# Designing a minibinder against ribonuclease VapC

The target is ribonuclease VapC from Acidobacteriota.

Target sequence: MKSSLFPDVNVWLALTHNRHIHHRIAAEWFQQSDGPLFFCRFTQLGLLRLLTNEQVMGVDVLGQRAAWQAYHRWFQDERIEFHREPESPEFEQRFQELSSKASPSPKLWADAYIAAFAKTAGMTLVTFDRAFQAMTSVRATVLSADGPS

Starting binder: RRFFRYYPPDSPEYRFYLRYRRFLAGNPSLTKRQRRRLFLPYVFSGQQLERDPEAAFREFEEILRRFA

Predicted starting complex, target first:
Amino acid sequence: MKSSLFPDVNVWLALTHNRHIHHRIAAEWFQQSDGPLFFCRFTQLGLLRLLTNEQVMGVDVLGQRAAWQAYHRWFQDERIEFHREPESPEFEQRFQELSSKASPSPKLWADAYIAAFAKTAGMTLVTFDRAFQAMTSVRATVLSADGPS
Amino acid sequence: RRFFRYYPPDSPEYRFYLRYRRFLAGNPSLTKRQRRRLFLPYVFSGQQLERDPEAAFREFEEILRRFA
Repeated sequence: MKSSLFPDVNVWLALTHNRHIHHRIAAEWFQQSDGPLFFCRFTQLGLLRLLTNEQVMGVDVLGQRAAWQAYHRWFQDERIEFHREPESPEFEQRFQELSSKASPSPKLWADAYIAAFAKTAGMTLVTFDRAFQAMTSVRATVLSADGPS
Repeated sequence: RRFFRYYPPDSPEYRFYLRYRRFLAGNPSLTKRQRRRLFLPYVFSGQQLERDPEAAFREFEEILRRFA
């Protein structure tokens, strides 16, 4: 049975932007994956925002129409699908649990949302960020340039 | 099918997709991995279609010529 894969925004960016410092690693993983690979609304929005951000893309920055074209072109690969946000009450409960801290942590919101989504939908999160391995409730594949560090 | 909803048959995006598909059809011995490897340059070269469709096609034809 093939695992359902859920790349985070930065993995989609690395795949889409061929001058990204992690492009080669993401591309090698993409070529060997049997899928399916899922976007959701959060990762769609995240990718579109980053592709149109000059500080991120530099000279390769895309206009709004070109960013949509890049997003749509991904779906020419039959493994790539869109997953709606889970409607079950467990999604919000998991999101709250993964984001609960006594101290402020503004960057945790995105990570907790993505992890809760992957967990609730039964998908494996694909990321460059090793912090997800410490989230014991989430299956994660971490992509690395030089293998184990 | 979803792609055709946004890009009609006479658009550069649709014609670019057809060129990609025609290459795959003419090279049936390509493995899954080779097809996936070609898909990424299809995405990159396609990013130019809005601004300069001729450059997008020219670059992609060169990629196809060297692809083996």

All structures and binding changes described here are computed, and none has been checked by experiment.

## The binder's third helix and its surroundings

What does R37A+F39S do to the starting binder?

Prediction: A large loss of binding is expected. Originally, binder R37 lies against target Q31, and binder F39 against target F30, W74, Q76 and D77. Both side chains shrink, but the mutant cannot be placed reliably, so its contacts are unknown.

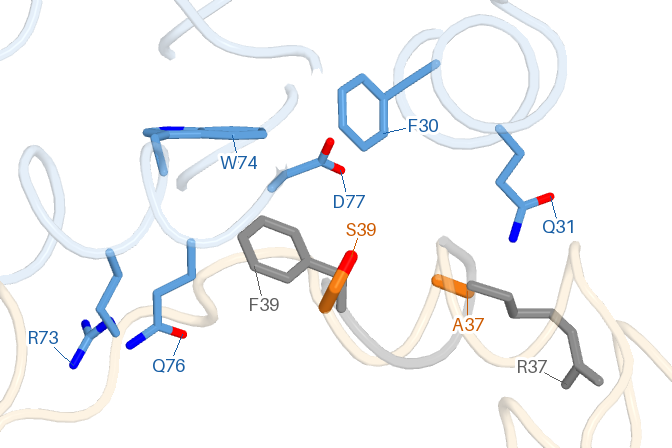
R37A+F39S near target F30, Q31, W74 and D77, with old side chains gray, new ones orange and target residues blue. Here and below, any dashes link polar atoms that lie close in one sampled model; the discussion ignores those that don't recur across predictions.

How does F39S+L64M compare with the starting binder?

Prediction: This mutant is expected to be a much weaker binder. It has no dependable pose, and binder L64 had no lasting target contact. F39S is common to both mutants so far, but neither isolates it.

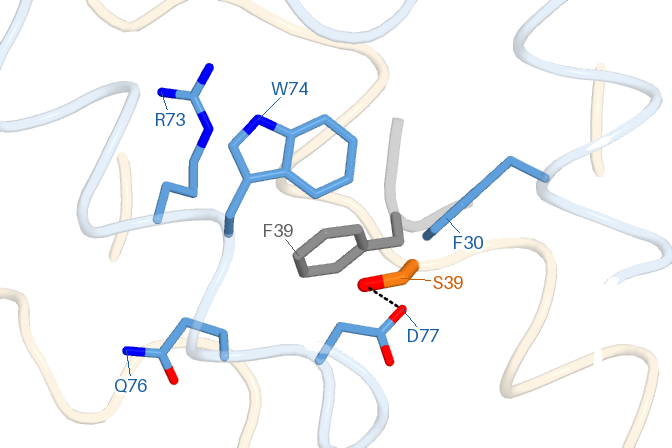
F39S beside target F30, W74, Q76 and D77.

What follows from Y6N+Q47F?

Prediction: Binding is predicted to strengthen greatly. Binder Q47 touched target L62 and hydrogen-bonded to the target's T16 backbone, whereas F47 nestles among target T16, M57, L62 and A70. This largely nonpolar patch plausibly suits a phenyl ring, although neither mutation is tested alone. Binder N6 only grazes target H72, where Y6 rested, and binder E13 leaves target Q69 for a salt bridge with target R73. Both mutations carry forward into the best design so far.

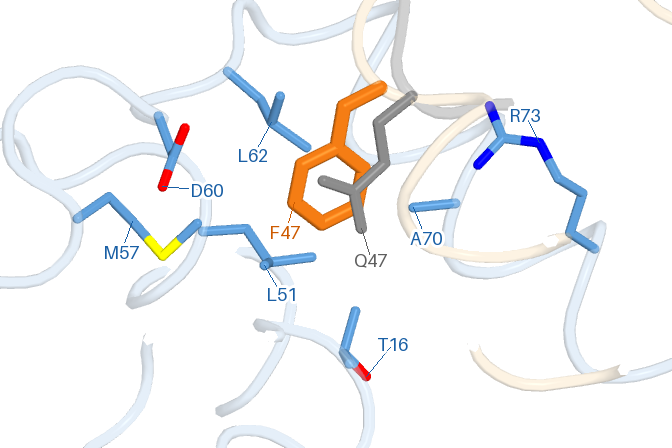
Q47F among target T16, M57, L62 and A70.

How does R33E+F44L affect this design?

Prediction: The result is a large predicted loss. Binder R33 met target Q31 and Q32, and binder F44 met target N18. Without a trustworthy mutant pose, the contacts cannot distinguish the cost of reversing a charge from that of removing a ring.

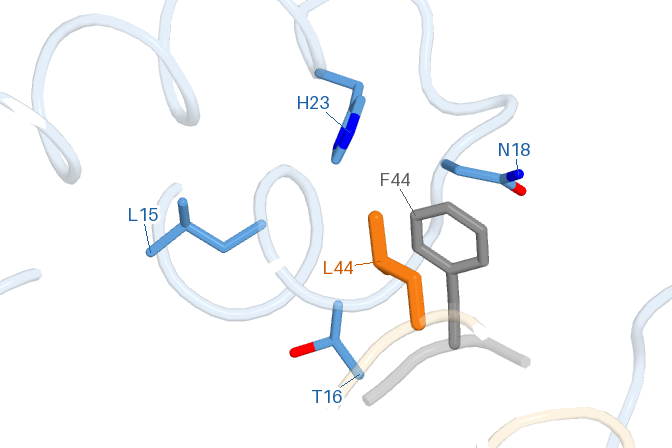
F44L near target T16, N18 and H23.

What happens with F3M+Y42V?

Prediction: The pair is predicted to weaken binding sharply. Binder F3 leaned on target H72 and Q76, and binder Y42 on target R73 and Q76. Losing aromatic cover over this target helix may matter, but the mutant's placement is uncertain.

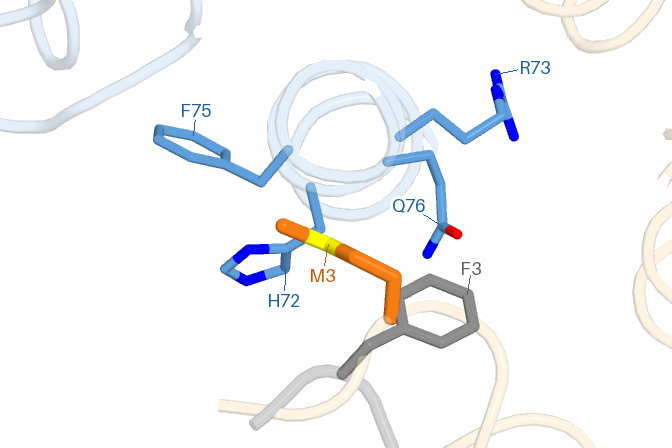
F3M beside target H72, R73 and Q76.

Which way does F44S+L49Y move binding?

Prediction: A much weaker binder is expected. Binder S44 touches target T16 instead of N18, and binder Y49 finds no steady partner where L49 skimmed target R73. Binder Y7 also loses its hydrogen bond to target H72. Serine may offer too little surface to replace the ring.

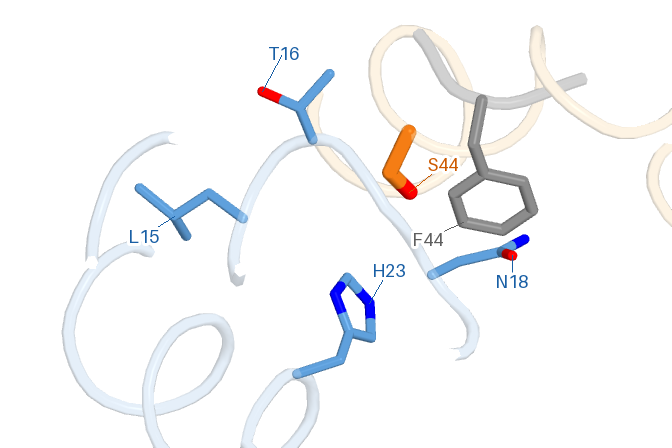
F44S near target T16, N18 and H23.

How does Y17Q+F47E fare?

Prediction: It brings a large predicted loss. The pose shifts, and binder Q17 scarcely reaches target Q76, where Y17 rested. Binder E47 touches target L62 and A66 and hydrogen-bonds to the target's G63 backbone, but gives up target T16, M57 and A70. A charged carboxylate probably suits that patch poorly.

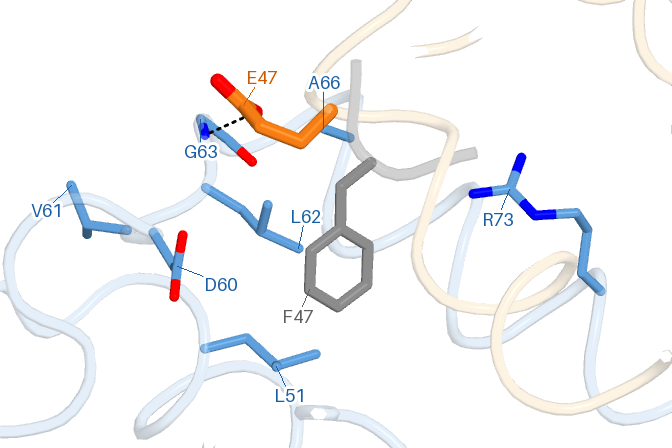
F47E beside target L62, G63 and A66.

What is the effect of F39M+G46S?

Prediction: Binding is predicted to weaken. Binder M39 keeps the partners of F39. Binder S46, like G46, hydrogen-bonds to target R73, and it adds contacts with target Q69 and A70. However, binder Y7 loses target H72 and binder F3 loses target Q76, so local additions may cost fit elsewhere.

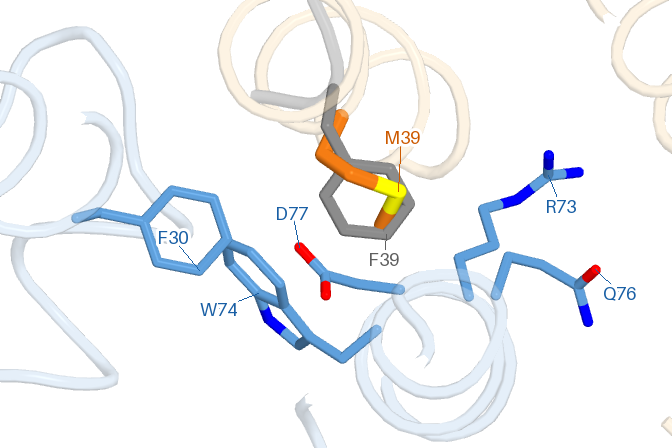
F39M among target F30, W74, Q76 and D77.

## The target's loops around D34 and N18

What does Y7Q+R36Y do?

Prediction: This mutant is expected to bind far more weakly. Binder Q7 gives up the contacts of Y7 with target Q69 and H72. Binder Y36 still touches target Q31 and R79, but lacks arginine's salt bridge to target D34 and hydrogen bonds to the target backbone at Q31 and S33. Either set of losses could contribute.

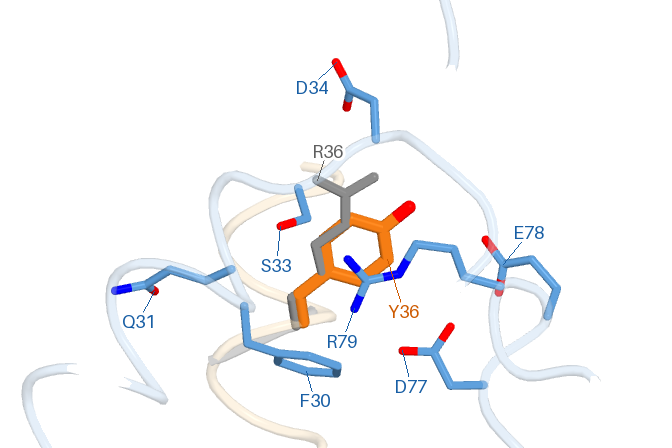
R36Y near target Q31, S33, D34 and R79.

How does binding respond to R36D+F44T?

Prediction: A loss is predicted. Binder D36 forms a salt bridge with target R79, but sits near the negative target D77 and forfeits arginine's links to target D34 and the nearby backbone. That may be a poor exchange. Binder T44 still touches target N18.

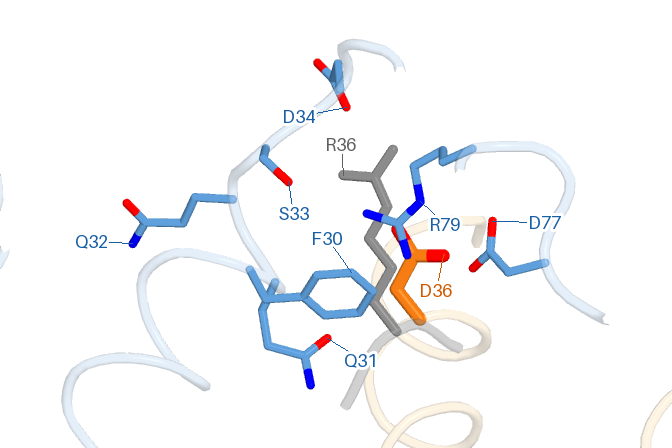
R36D beside target D34, D77 and R79.

What comes of Y42F+F44Y?

Prediction: The mutant is expected to be a weaker binder. Binder F42 retains target R73 and Q76, adding a hydrogen bond from its backbone to the former, while binder Y44 reaches target H23 as well as N18. These contacts do not explain the loss, though binder F3, Y7 and E13 each lose some packing elsewhere.

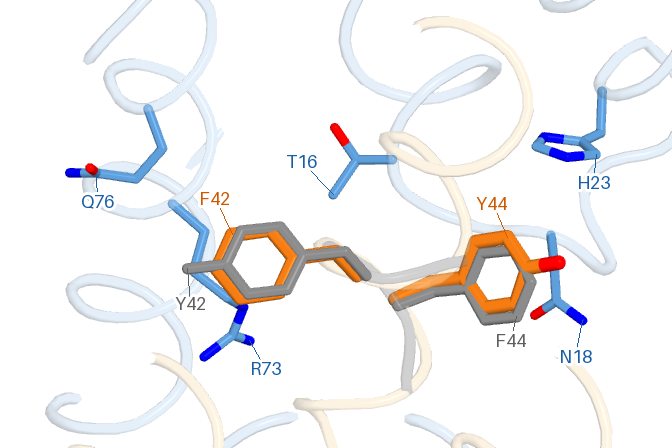
Y42F+F44Y with target N18, H23, R73 and Q76.

What about E13D+F44Y?

Prediction: Binding is predicted to weaken greatly. Binder D13 keeps the salt bridge to target R73 but moves its packing to target Q69, and binder Y44 again adds target H23. Binder Y7 parts from target H72, which may contribute.

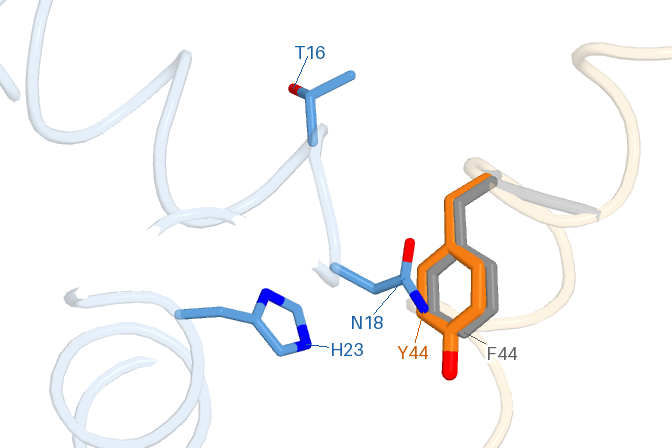
F44Y near target T16, N18 and H23.

## Around target D77 and the neighboring helices

How does G26E+F39S compare with the best design so far?

Prediction: It gives a predicted gain. Binder S39 gives up the ring's contacts with target W74 and Q76, but stays against target F30 and hydrogen-bonds to target D77, a natural partner for a hydroxyl. Binder F16, Y42 and V43 gain contacts with target R73, while binder position 26 has no steady partner before or after.

F39S appeared earlier in large predicted losses, so context seems to matter. Binder F47 may now steady the complex, though a role for G26E cannot be excluded. Both mutations join Y6N+Q47F in the best design so far.

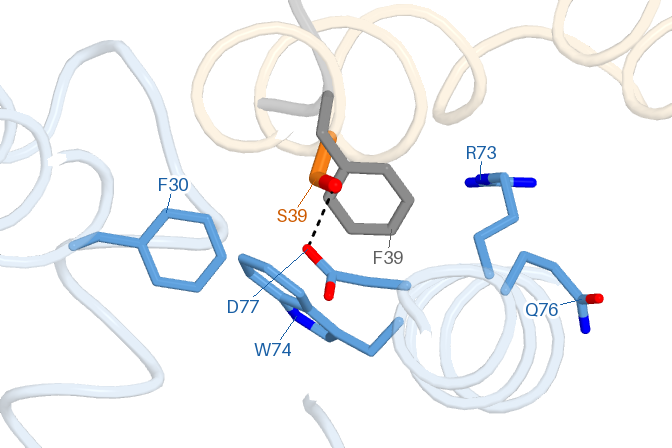
F39S with target F30, R73 and D77.

What does R37A+F44L do to this design?

Prediction: A large loss is expected. Binder A37 cannot make arginine's hydrogen bond to target Q31 and hardly reaches it. Binder F44 touches both target N18 and H23 in this design, but L44 keeps only the former. Both replacements may be too short for their sites.

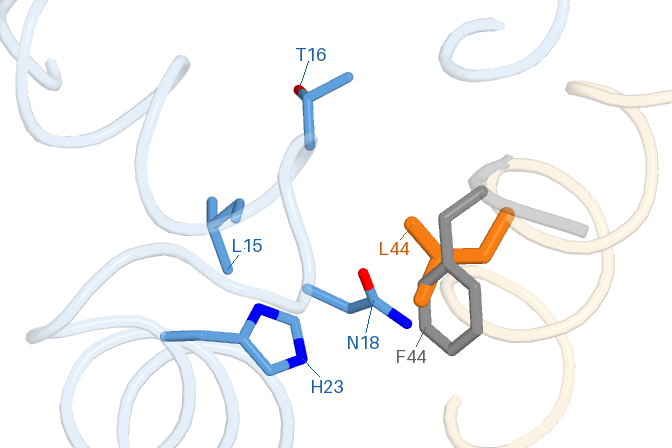
F44L beside target L15, N18 and H23.

Which way does F44L+F47Q shift binding?

Prediction: It is predicted to weaken binding. Binder L44 again loses target H23. Binder Q47 recovers its hydrogen bond to the target's T16 backbone, but surrenders the ring's packing against target T16, H17, M57, L62 and A70. This fits a preference for nonpolar contact there.

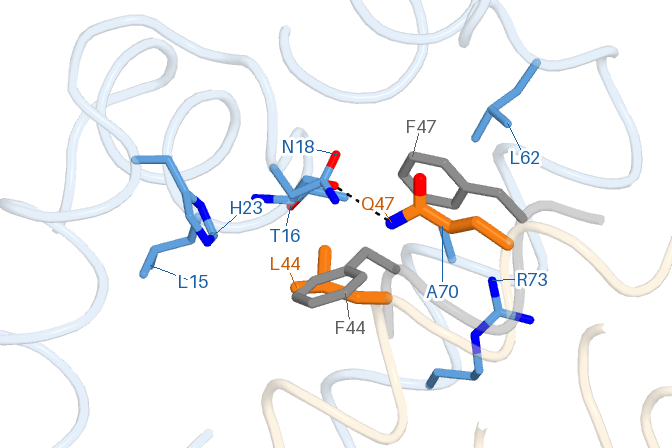
F44L+F47Q among target T16, N18, H23, L62 and A70.

What results from Y17R+E54A?

Prediction: A weaker binder is expected. Binder R17 stays against target Q76 and adds a hydrogen bond to it, while binder position 54 has no lasting contact either way. Neither site explains the outcome. Elsewhere, binder F3 loses target Q76, and the binder's Y42 backbone loses its hydrogen bond to target R73.

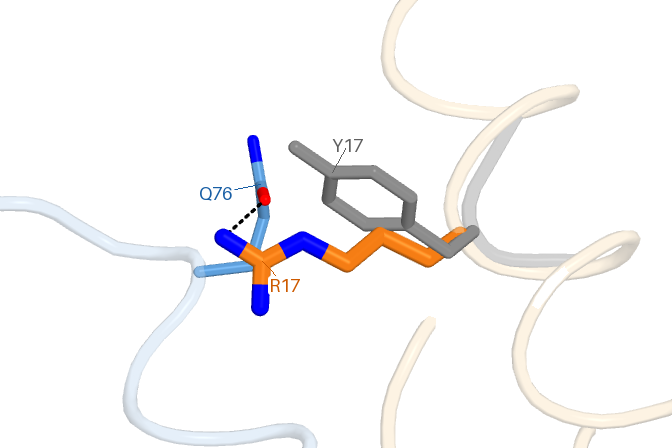
Y17R beside target Q76.

How does R36K+F47W fare?

Prediction: The predicted loss is large. No reliable pose emerges, so the new contacts are unknown. Lysine keeps the charge of binder R36 but may not reproduce its hydrogen bonds to the target backbone, and tryptophan may be too bulky for the patch around target M57 and L62.

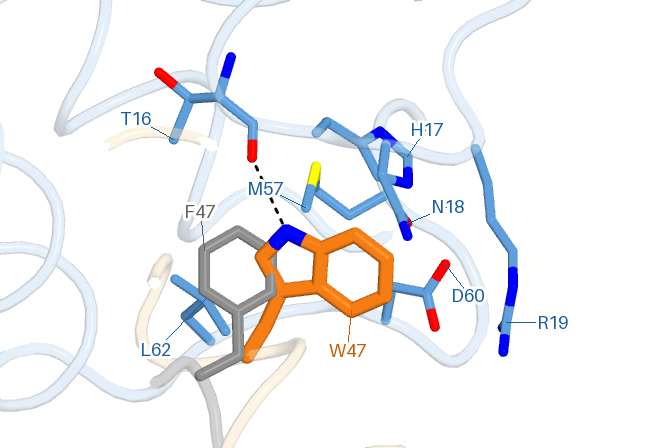
F47W near target T16, H17, M57 and L62.

What is the effect of F3Y+L49Y?

Prediction: This mutant is expected to be a much weaker binder. Binder Y3 meets target F75 in place of Q76, and binder Y49 only brushes target R19 and D60, having left target R73. Binder E13 loses its salt bridge to target R73, a possible cause.

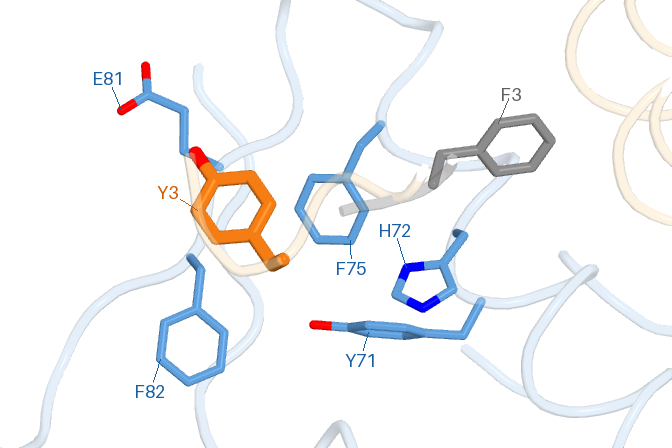
F3Y near target H72 and F75, with the old binder laid onto the new pose.

## The whole interface

The best design overall carries Y6N+G26E+F39S+Q47F and is predicted to bind much more strongly than the starting binder.

Final binder: RRFFRNYPPDSPEYRFYLRYRRFLAENPSLTKRQRRRLSLPYVFSGFQLERDPEAAFREFEEILRRFA

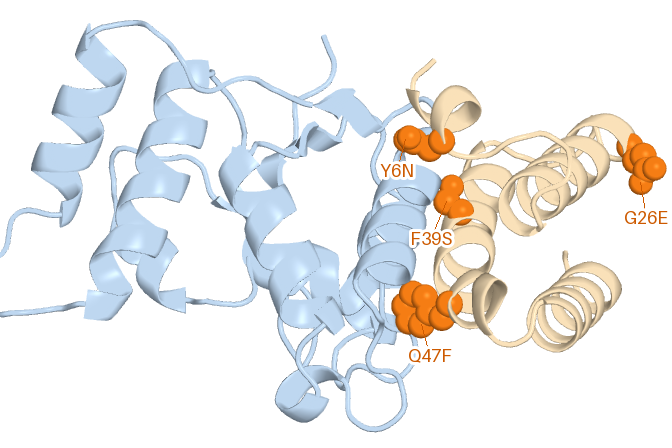
The final complex, with the target pale blue, the binder pale orange and side chains that differ from the start as orange spheres.

The predictions favor an interface carried by the binder's third helix, although paired mutations make each preference an inference. Phenylalanine at binder position 47 suits the patch of target M57, L62 and A70, and another at 44 lies against target N18 and H23. Arginines at binder 36 and 37 supply polar links to the target from Q31 to D34. Serine at binder 39 can pair with target D77, but is favored only in the design that also has N6, E26 and F47. Nonpolar binder L40 and V43, never varied, cover target W74.

Along the target helix from R65 to Q76, the favored design keeps aromatic binder F3, Y7, F16, Y17 and Y42. Acidic binder E13 and E50 pair with target R73 and R65, respectively.

The predictions disfavor the mutants that replace binder R36, R37 or F44, put glutamate, glutamine or tryptophan at binder 47, or put tyrosine at binder 49. They also argue against adding a hydrogen bond at the expense of existing packing.